Student: A leucine at the very tip of the target chain marks this site. The target is a (2Fe-2S) ferredoxin domain-containing protein from a Candidatus Woesearchaeota archaeon.

Target: MQQISTKPLKHILVCTNERPHGKECCSNVQGYEIFRELKDWVKANGLASSVWVTRTGCLGFCNNVGATVVIYPGQLWLREVKKDEIEKIKSLVLESVKQTL

Starting nanobody: EVQLVESGGGVVQPGGSLRLSCVASRIISSDNPMAWYRQTPGNQRDWLATIFSPRLTLYADSVKGRFTVSRDNAKNTVYLQMNSLRPEDTALYYCRDDLRSYWGQGTLVTVSS

Here is the predicted structure of the unmutated complex.
Amino acid sequence: MQQISTKPLKHILVCTNERPHGKECCSNVQGYEIFRELKDWVKANGLASSVWVTRTGCLGFCNNVGATVVIYPGQLWLREVKKDEIEKIKSLVLESVKQTL
Amino acid sequence: EVQLVESGGGVVQPGGSLRLSCVASRIISSDNPMAWYRQTPGNQRDWLATIFSPRLTLYADSVKGRFTVSRDNAKNTVYLQMNSLRPEDTALYYCRDDLRSYWGQGTLVTVSS
């Protein structure tokens, strides 16, 4: 195996977990929509080399209120994230990028 | 070889303005973030600003509102407009190509009476 030398400044993990009908999962609370909007945002703003956005399976906090989002490095764990909070996440990410620079 | 050449430095009075230029010797992709740094003697280089795209530039708090970065991709040039200059802005100013990790030689800005 070989170590990858290319690394992002920030990595956003968005739970898009899907589970059988009726169970709590991040796909039921707009997890994929949050992932898609963040992914599109990094591409549209020239951030894609510095900020990676990845969809994941369950991060351990699936619920009926909102999605789970984690930002590395710094391990900022956010639960119950709703679509109307995406602008707040963008602001947190940009401030974190500034602190890394 | 890829080279970055800064220019436009000089001596100015406090409250004055300068515009710095950074010209690349080869075409740099418009998706390539470009940054400005400065350095005073005995200190590490301080990050000032990074332009990621026409819609996104990040600034250090110490220069926000006073400095503006712009980019002319047709000329492979990045600009730093510095307004309301203060004596503490006296430094050697560098541009950087973040993807290639290259530095220019720097251009000296002196702010004094």

Tutor: Every structure and effect on binding here is computed by a predictive model, not measured. Numbering is sequential along each chain, with no antibody scheme. Edited residues are always the binder's, and their contact partners the target's.

Student: The first candidate changes Phe52 to Trp and Arg55 to Tyr in CDR2. Phe52 rests against target Leu47, while Arg55 grazes Ala44 and Asn45.

Tutor: The calculation strongly disfavors it, so the starting design remains the incumbent. No reliable pose emerges, and neither edit can be singled out.

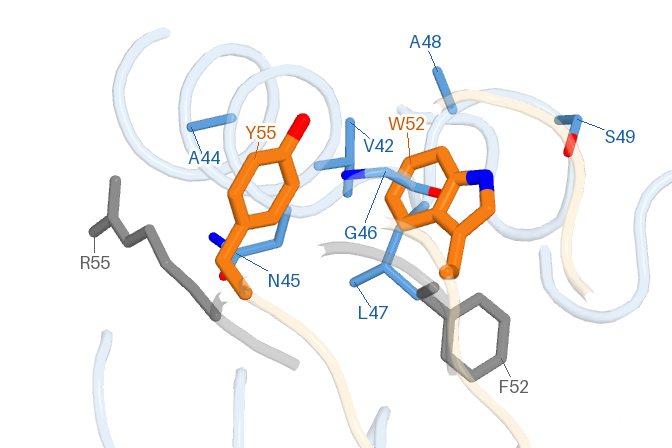
Phe52 to Trp and Arg55 to Tyr, overlaid near target Asn45 and Leu47, with old side chains gray, new ones orange and target residues blue. Only one of the repeated predictions is pictured each time, with dashes for its possible hydrogen bonds; only those that persist from model to model count as bonds in the text.

Student: What about Asp98 to Gln in CDR3? The aspartate has no stable contact.

Tutor: That is favored and becomes the incumbent. Gln98 hydrogen-bonds to the backbone of target Val97, plausibly because an amide can donate a hydrogen where aspartate cannot. The pose shifts, bringing binder Phe52 against target Ser50 and Val97 but losing a salt bridge and hydrogen bond to Lys98.

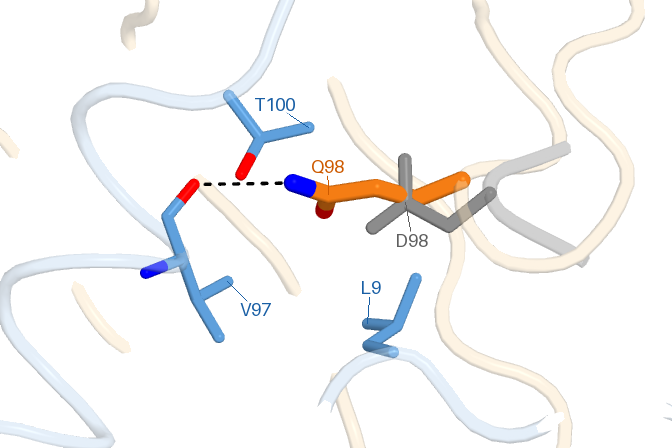
Asp98 to Gln, near target Leu9, Val97 and Thr100.

Student: Next are Ser29 to Tyr, Asp31 to Tyr, Arg55 to Gly and Leu56 to Phe. In CDR1, Ser29 lacks a partner and Asp31 brushes Gly46, Ser49 and Ser50. Arg55 hydrogen-bonds to Ala44's backbone, and Leu56 meets Leu47.

Tutor: This candidate is disfavored. Tyr31 makes backbone hydrogen bonds to Ser49 and Ser50, and Phe56 adds Asn45 and Leu94, but losing the Ala44 bond may outweigh those gains.

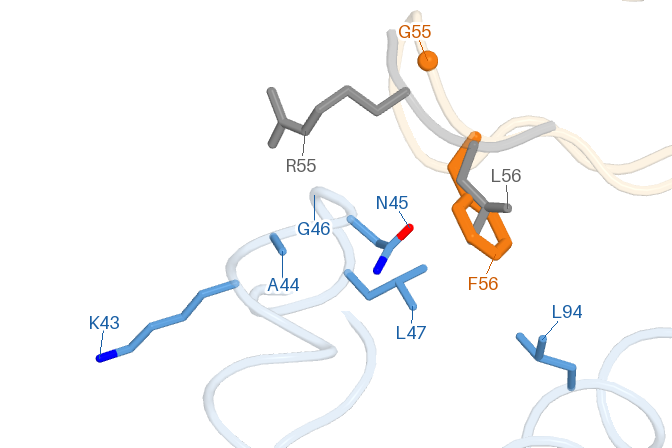
Leu56 to Phe and Arg55 to Gly, near target Ala44, Leu47 and Leu94.

Student: And Asp31 to Gln, Ser53 to Gln and Arg96 to His? Asp31 touches lightly, Ser53 hydrogen-bonds to Asn45's backbone beside Gly46, and Arg96 bonds to Thr100's backbone while lying against Leu101.

Tutor: They are heavily disfavored, with no dependable pose. Replacing two hydrogen-bonding side chains may be responsible.

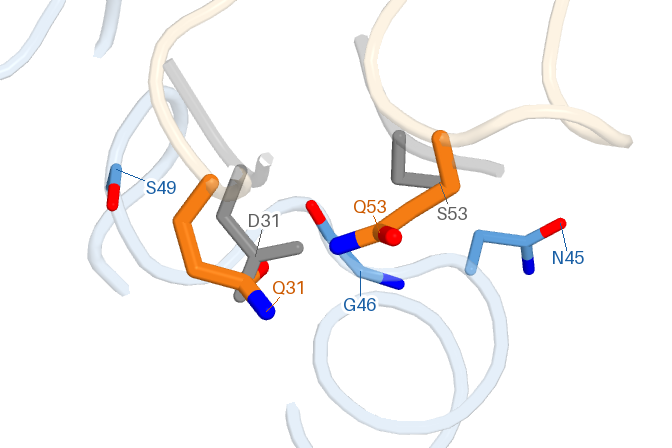
Ser53 to Gln and Asp31 to Gln, overlaid near target Asn45, Gly46 and Ser49.

Student: Consider Asp31 to Tyr, Ser53 to Ala, Leu56 to Phe and Ser101 to Glu. The first three face the target's Asn45 to Ser50 stretch; binder Ser101 has no lasting contact.

Tutor: The calculation disfavors them. Phe56 again adds Asn45 and Leu94, but Tyr31 and Ala53 only skim the target, and Glu101 finds no partner. The backbone bonds to Asn45 and Ala44 both disappear, a likely cost.

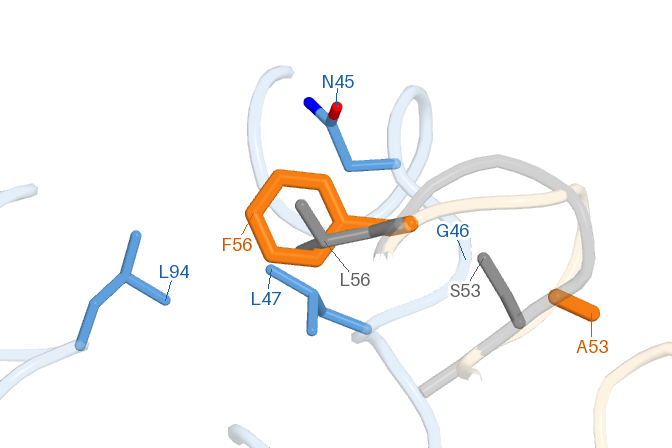
Leu56 to Phe and Ser53 to Ala, near target Asn45, Leu47 and Leu94.

Student: How do Ser53 to Arg, Leu58 to Met and Leu99 to Phe fare? Ser53 holds Asn45, Leu58 touches Leu94, and Leu99 covers Pro8 and Leu9.

Tutor: They are strongly disfavored. Added bulk may be the trouble, but there is no trustworthy pose to check.

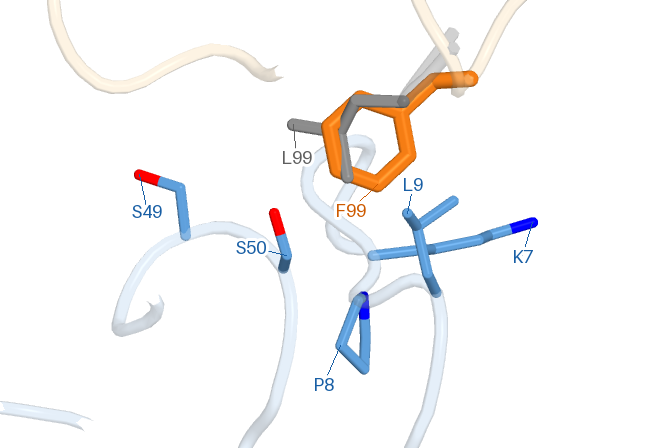
Leu99 to Phe, overlaid near target Lys7, Pro8 and Leu9.

Student: Then Arg55 to Gln, Leu56 to Ala and Leu58 to Phe? Their present partners are Ala44, Leu47 and Leu94, respectively.

Tutor: This set is sharply disfavored, and its placement is uncertain. Reshaping both leucines could spoil their fit against the target's hydrophobic patch.

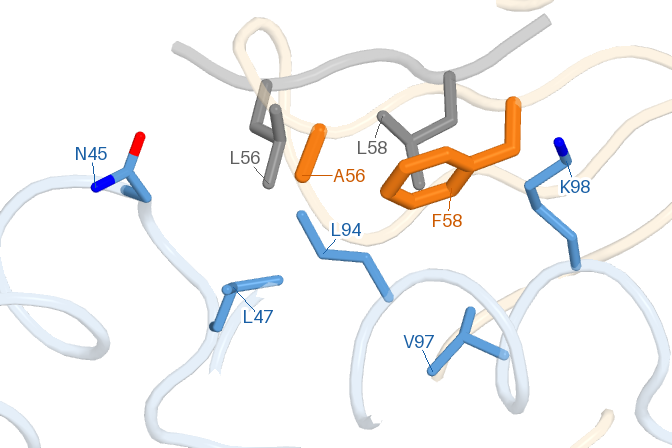
Leu58 to Phe and Leu56 to Ala, near target Leu47, Leu94 and Val97.

Student: What of Ser53 to Glu alone, at the Asn45 and Gly46 contact?

Tutor: It is strongly disfavored, without a reliable pose. This position probably needs a small hydrogen-bond donor, since alanine lacks the hydroxyl and glutamine, arginine and glutamate are all longer.

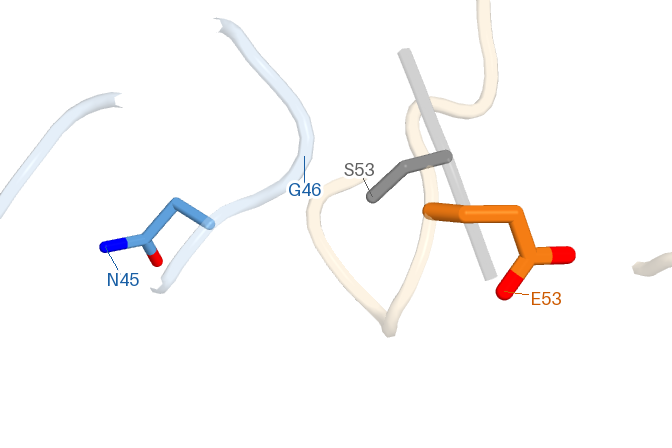
Ser53 to Glu, near target Asn45 and Gly46.

Student: Now Asp31 to Asn, Phe52 to Trp, Leu56 to Val and Leu99 to Val. Asp31 grazes the Ser49 loop, Phe52 touches Leu47, Ser50 and Val97, Leu56 meets Leu47, and Leu99 covers Pro8 and Leu9.

Tutor: The calculation favors this candidate, and all four edits carry forward. Trp52 nestles among Leu9, Leu47, Val51, Leu94 and Val97 and hydrogen-bonds to Leu94's backbone. Val56 meets Asn45, Leu47 and Leu94, Asn31 makes a backbone bond to Ser49, and Val99 touches only lightly. The indole's broad face and NH plausibly suit this patch, though its contribution is not isolated.

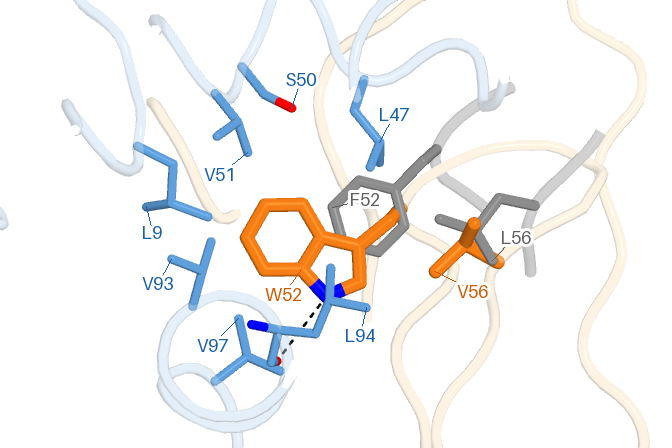
Phe52 to Trp and Leu56 to Val, near target Leu9, Leu47, Leu94 and Val97.

Student: And Pro54 to Lys with Ser101 to Glu? Neither old residue has a steady partner.

Tutor: The pair is favored, giving a new incumbent. Neither new residue engages the target, and binder Gln98 loses its packing against Val97, so the contacts don't explain the gain.

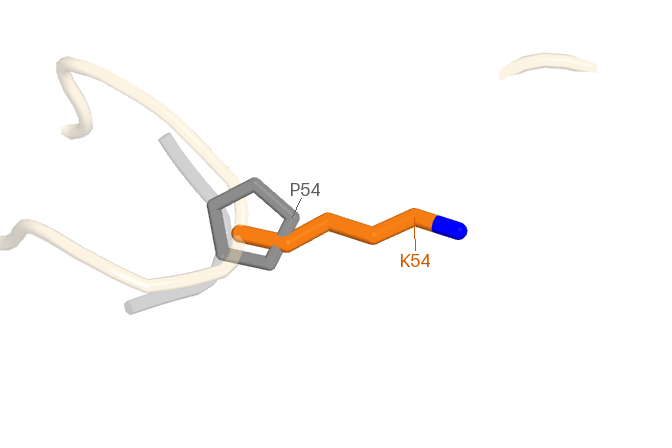
Pro54 to Lys, with no target residue close enough to draw.

Student: What about Thr50 to Tyr and Leu58 to Asp? Thr50 sits against Val97, and Leu58 against Leu94 and Glu95.

Tutor: Together they are heavily disfavored, leaving no credible pose. Tyrosine may crowd the target helix, and aspartate may be repelled by Glu95.

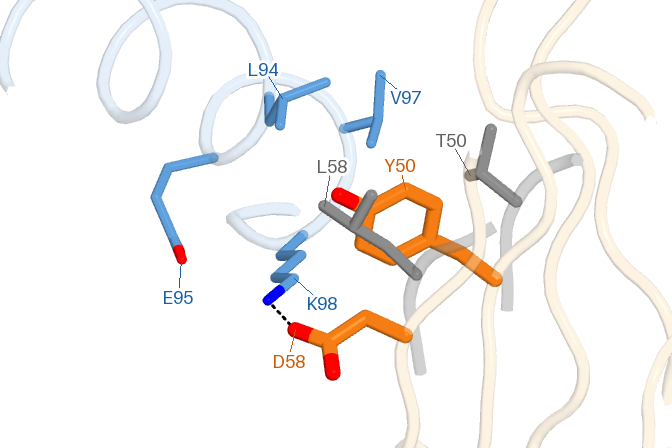
Leu58 to Asp and Thr50 to Tyr, near target Leu94, Glu95 and Val97.

Student: Take Ile28 to Thr, Arg55 to Tyr and Arg100 to Asn. Only Arg55 has a stable contact, with Asn45.

Tutor: These are favored and join the incumbent. Tyr55 keeps the Asn45 contact, Asn100 brushes Lys7, and Thr28 stays unengaged. Binder Trp52 gains Val93, and Val99 settles against Lys7. Removing a positive charge near that lysine may help.

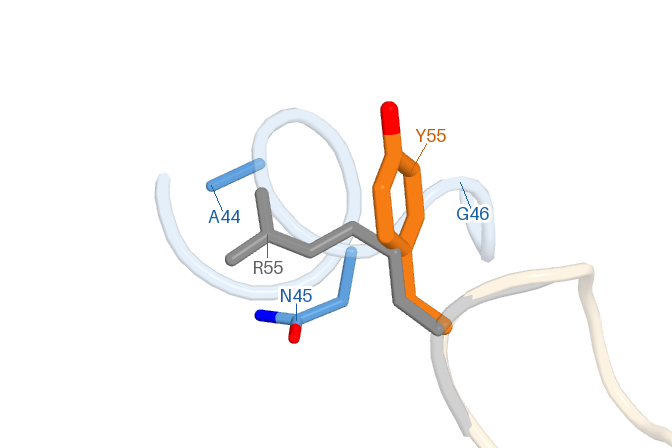
Arg55 to Tyr, near target Ala44, Asn45 and Gly46.

Student: How about Ser29 to Tyr alone? The serine still lacks a partner.

Tutor: It is neither favored nor disfavored, and the incumbent stands. Tyrosine finds no steady contact either.

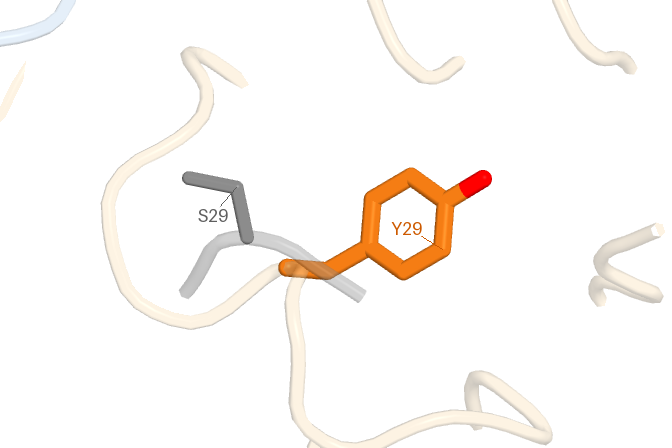
Ser29 to Tyr, with no target residue in drawing range.

Student: Next come Thr50 to Asn, Tyr55 to Phe, Val56 to Asn and Leu58 to Val. Between them, the old residues cover Asn45, Leu47, Leu94, Glu95 and Val97.

Tutor: The calculation strongly disfavors this candidate and cannot place it reliably. Polar asparagines probably suit the target's leucines and valine poorly.

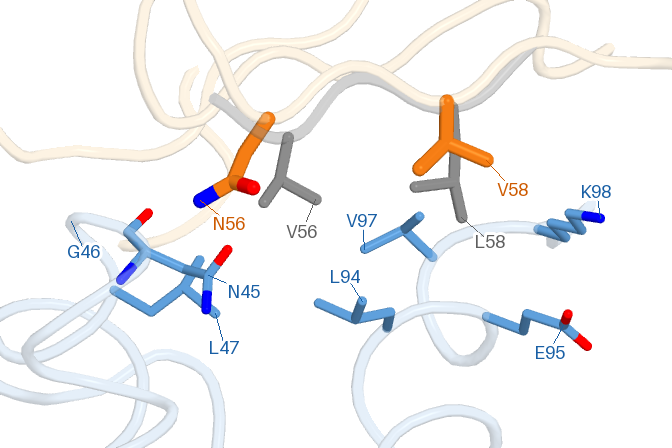
Leu58 to Val and Val56 to Asn, overlaid near target Leu47, Leu94 and Glu95.

Student: And Thr57 to Ile? This CDR2 threonine makes no lasting contact.

Tutor: The result is essentially unchanged, so threonine stays. Isoleucine doesn't engage the target either.

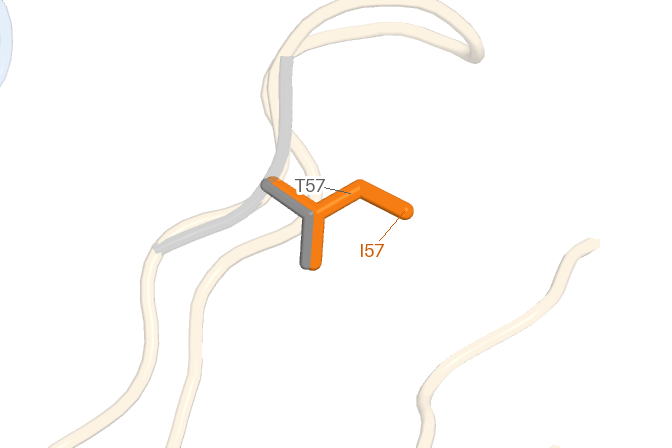
Thr57 to Ile, with no target residue near enough to show.

Student: What of Pro33 to Asp and Val56 to Leu? Pro33 lies against Leu9 and Ser50, and Val56 against Asn45, Leu47 and Leu94.

Tutor: That is strongly disfavored, with no dependable pose. A charge beside Leu9 may be costly. Leu56 might also crowd binder Trp52, a pairing shared with the first candidate.

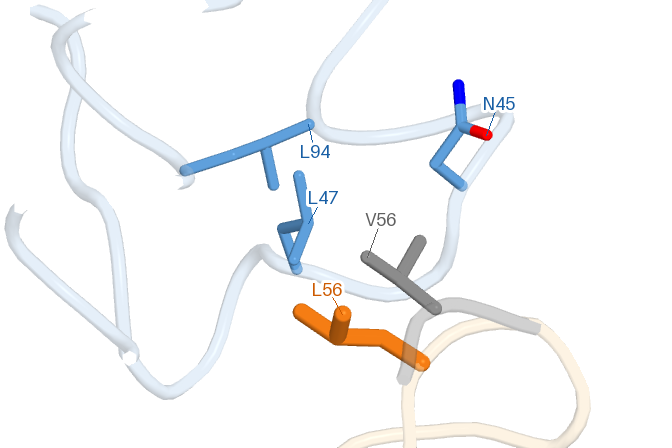
Val56 to Leu, near target Asn45, Leu47 and Leu94.

Student: Which design is best overall?

Tutor: The incumbent, which the calculation strongly favors over the start. It carries Ile28 to Thr, Asp31 to Asn, Phe52 to Trp, Pro54 to Lys, Arg55 to Tyr, Leu56 to Val, Asp98 to Gln, Leu99 to Val, Arg100 to Asn and Ser101 to Glu.

Final design: EVQLVESGGGVVQPGGSLRLSCVASRITSSNNPMAWYRQTPGNQRDWLATIWSKYVTLYADSVKGRFTVSRDNAKNTVYLQMNSLRPEDTALYYCRDQVNEYWGQGTLVTVSS

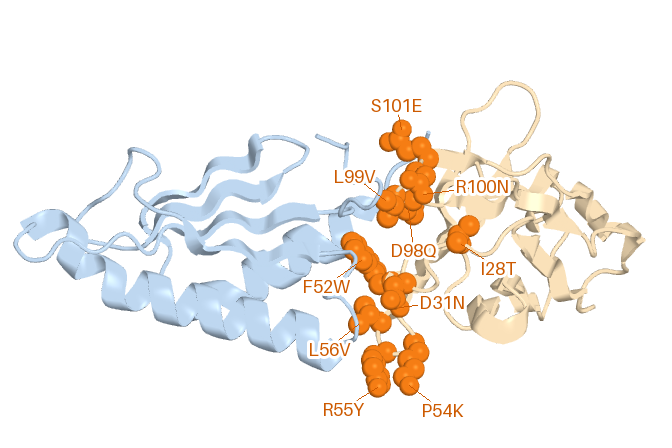
The final complex, with the target pale blue, the binder pale orange and changed side chains as orange spheres.

Student: So what does this target want?

Tutor: The predictions favor a hydrophobic CDR2 surface against target Leu47, Leu94 and Val97, with binder Trp52 at the center, compact Thr50 and Val56 nearby, and Leu58 along the helix. Binder Ser53 supplies a small donor to Asn45's backbone, and Tyr55 rests against that same residue. Binder Pro33 and a neutral Gln98 cover target Leu9, while binder Tyr37, Gln44, Arg45, Arg96 and Trp103 gather around the terminal Leu101.

They disfavor replacing binder Ser53, most clearly with glutamate. Charges at binder positions 33 and 58, bulk at 50, and large or polar side chains at 56 also look best avoided, though that evidence comes only from combined edits.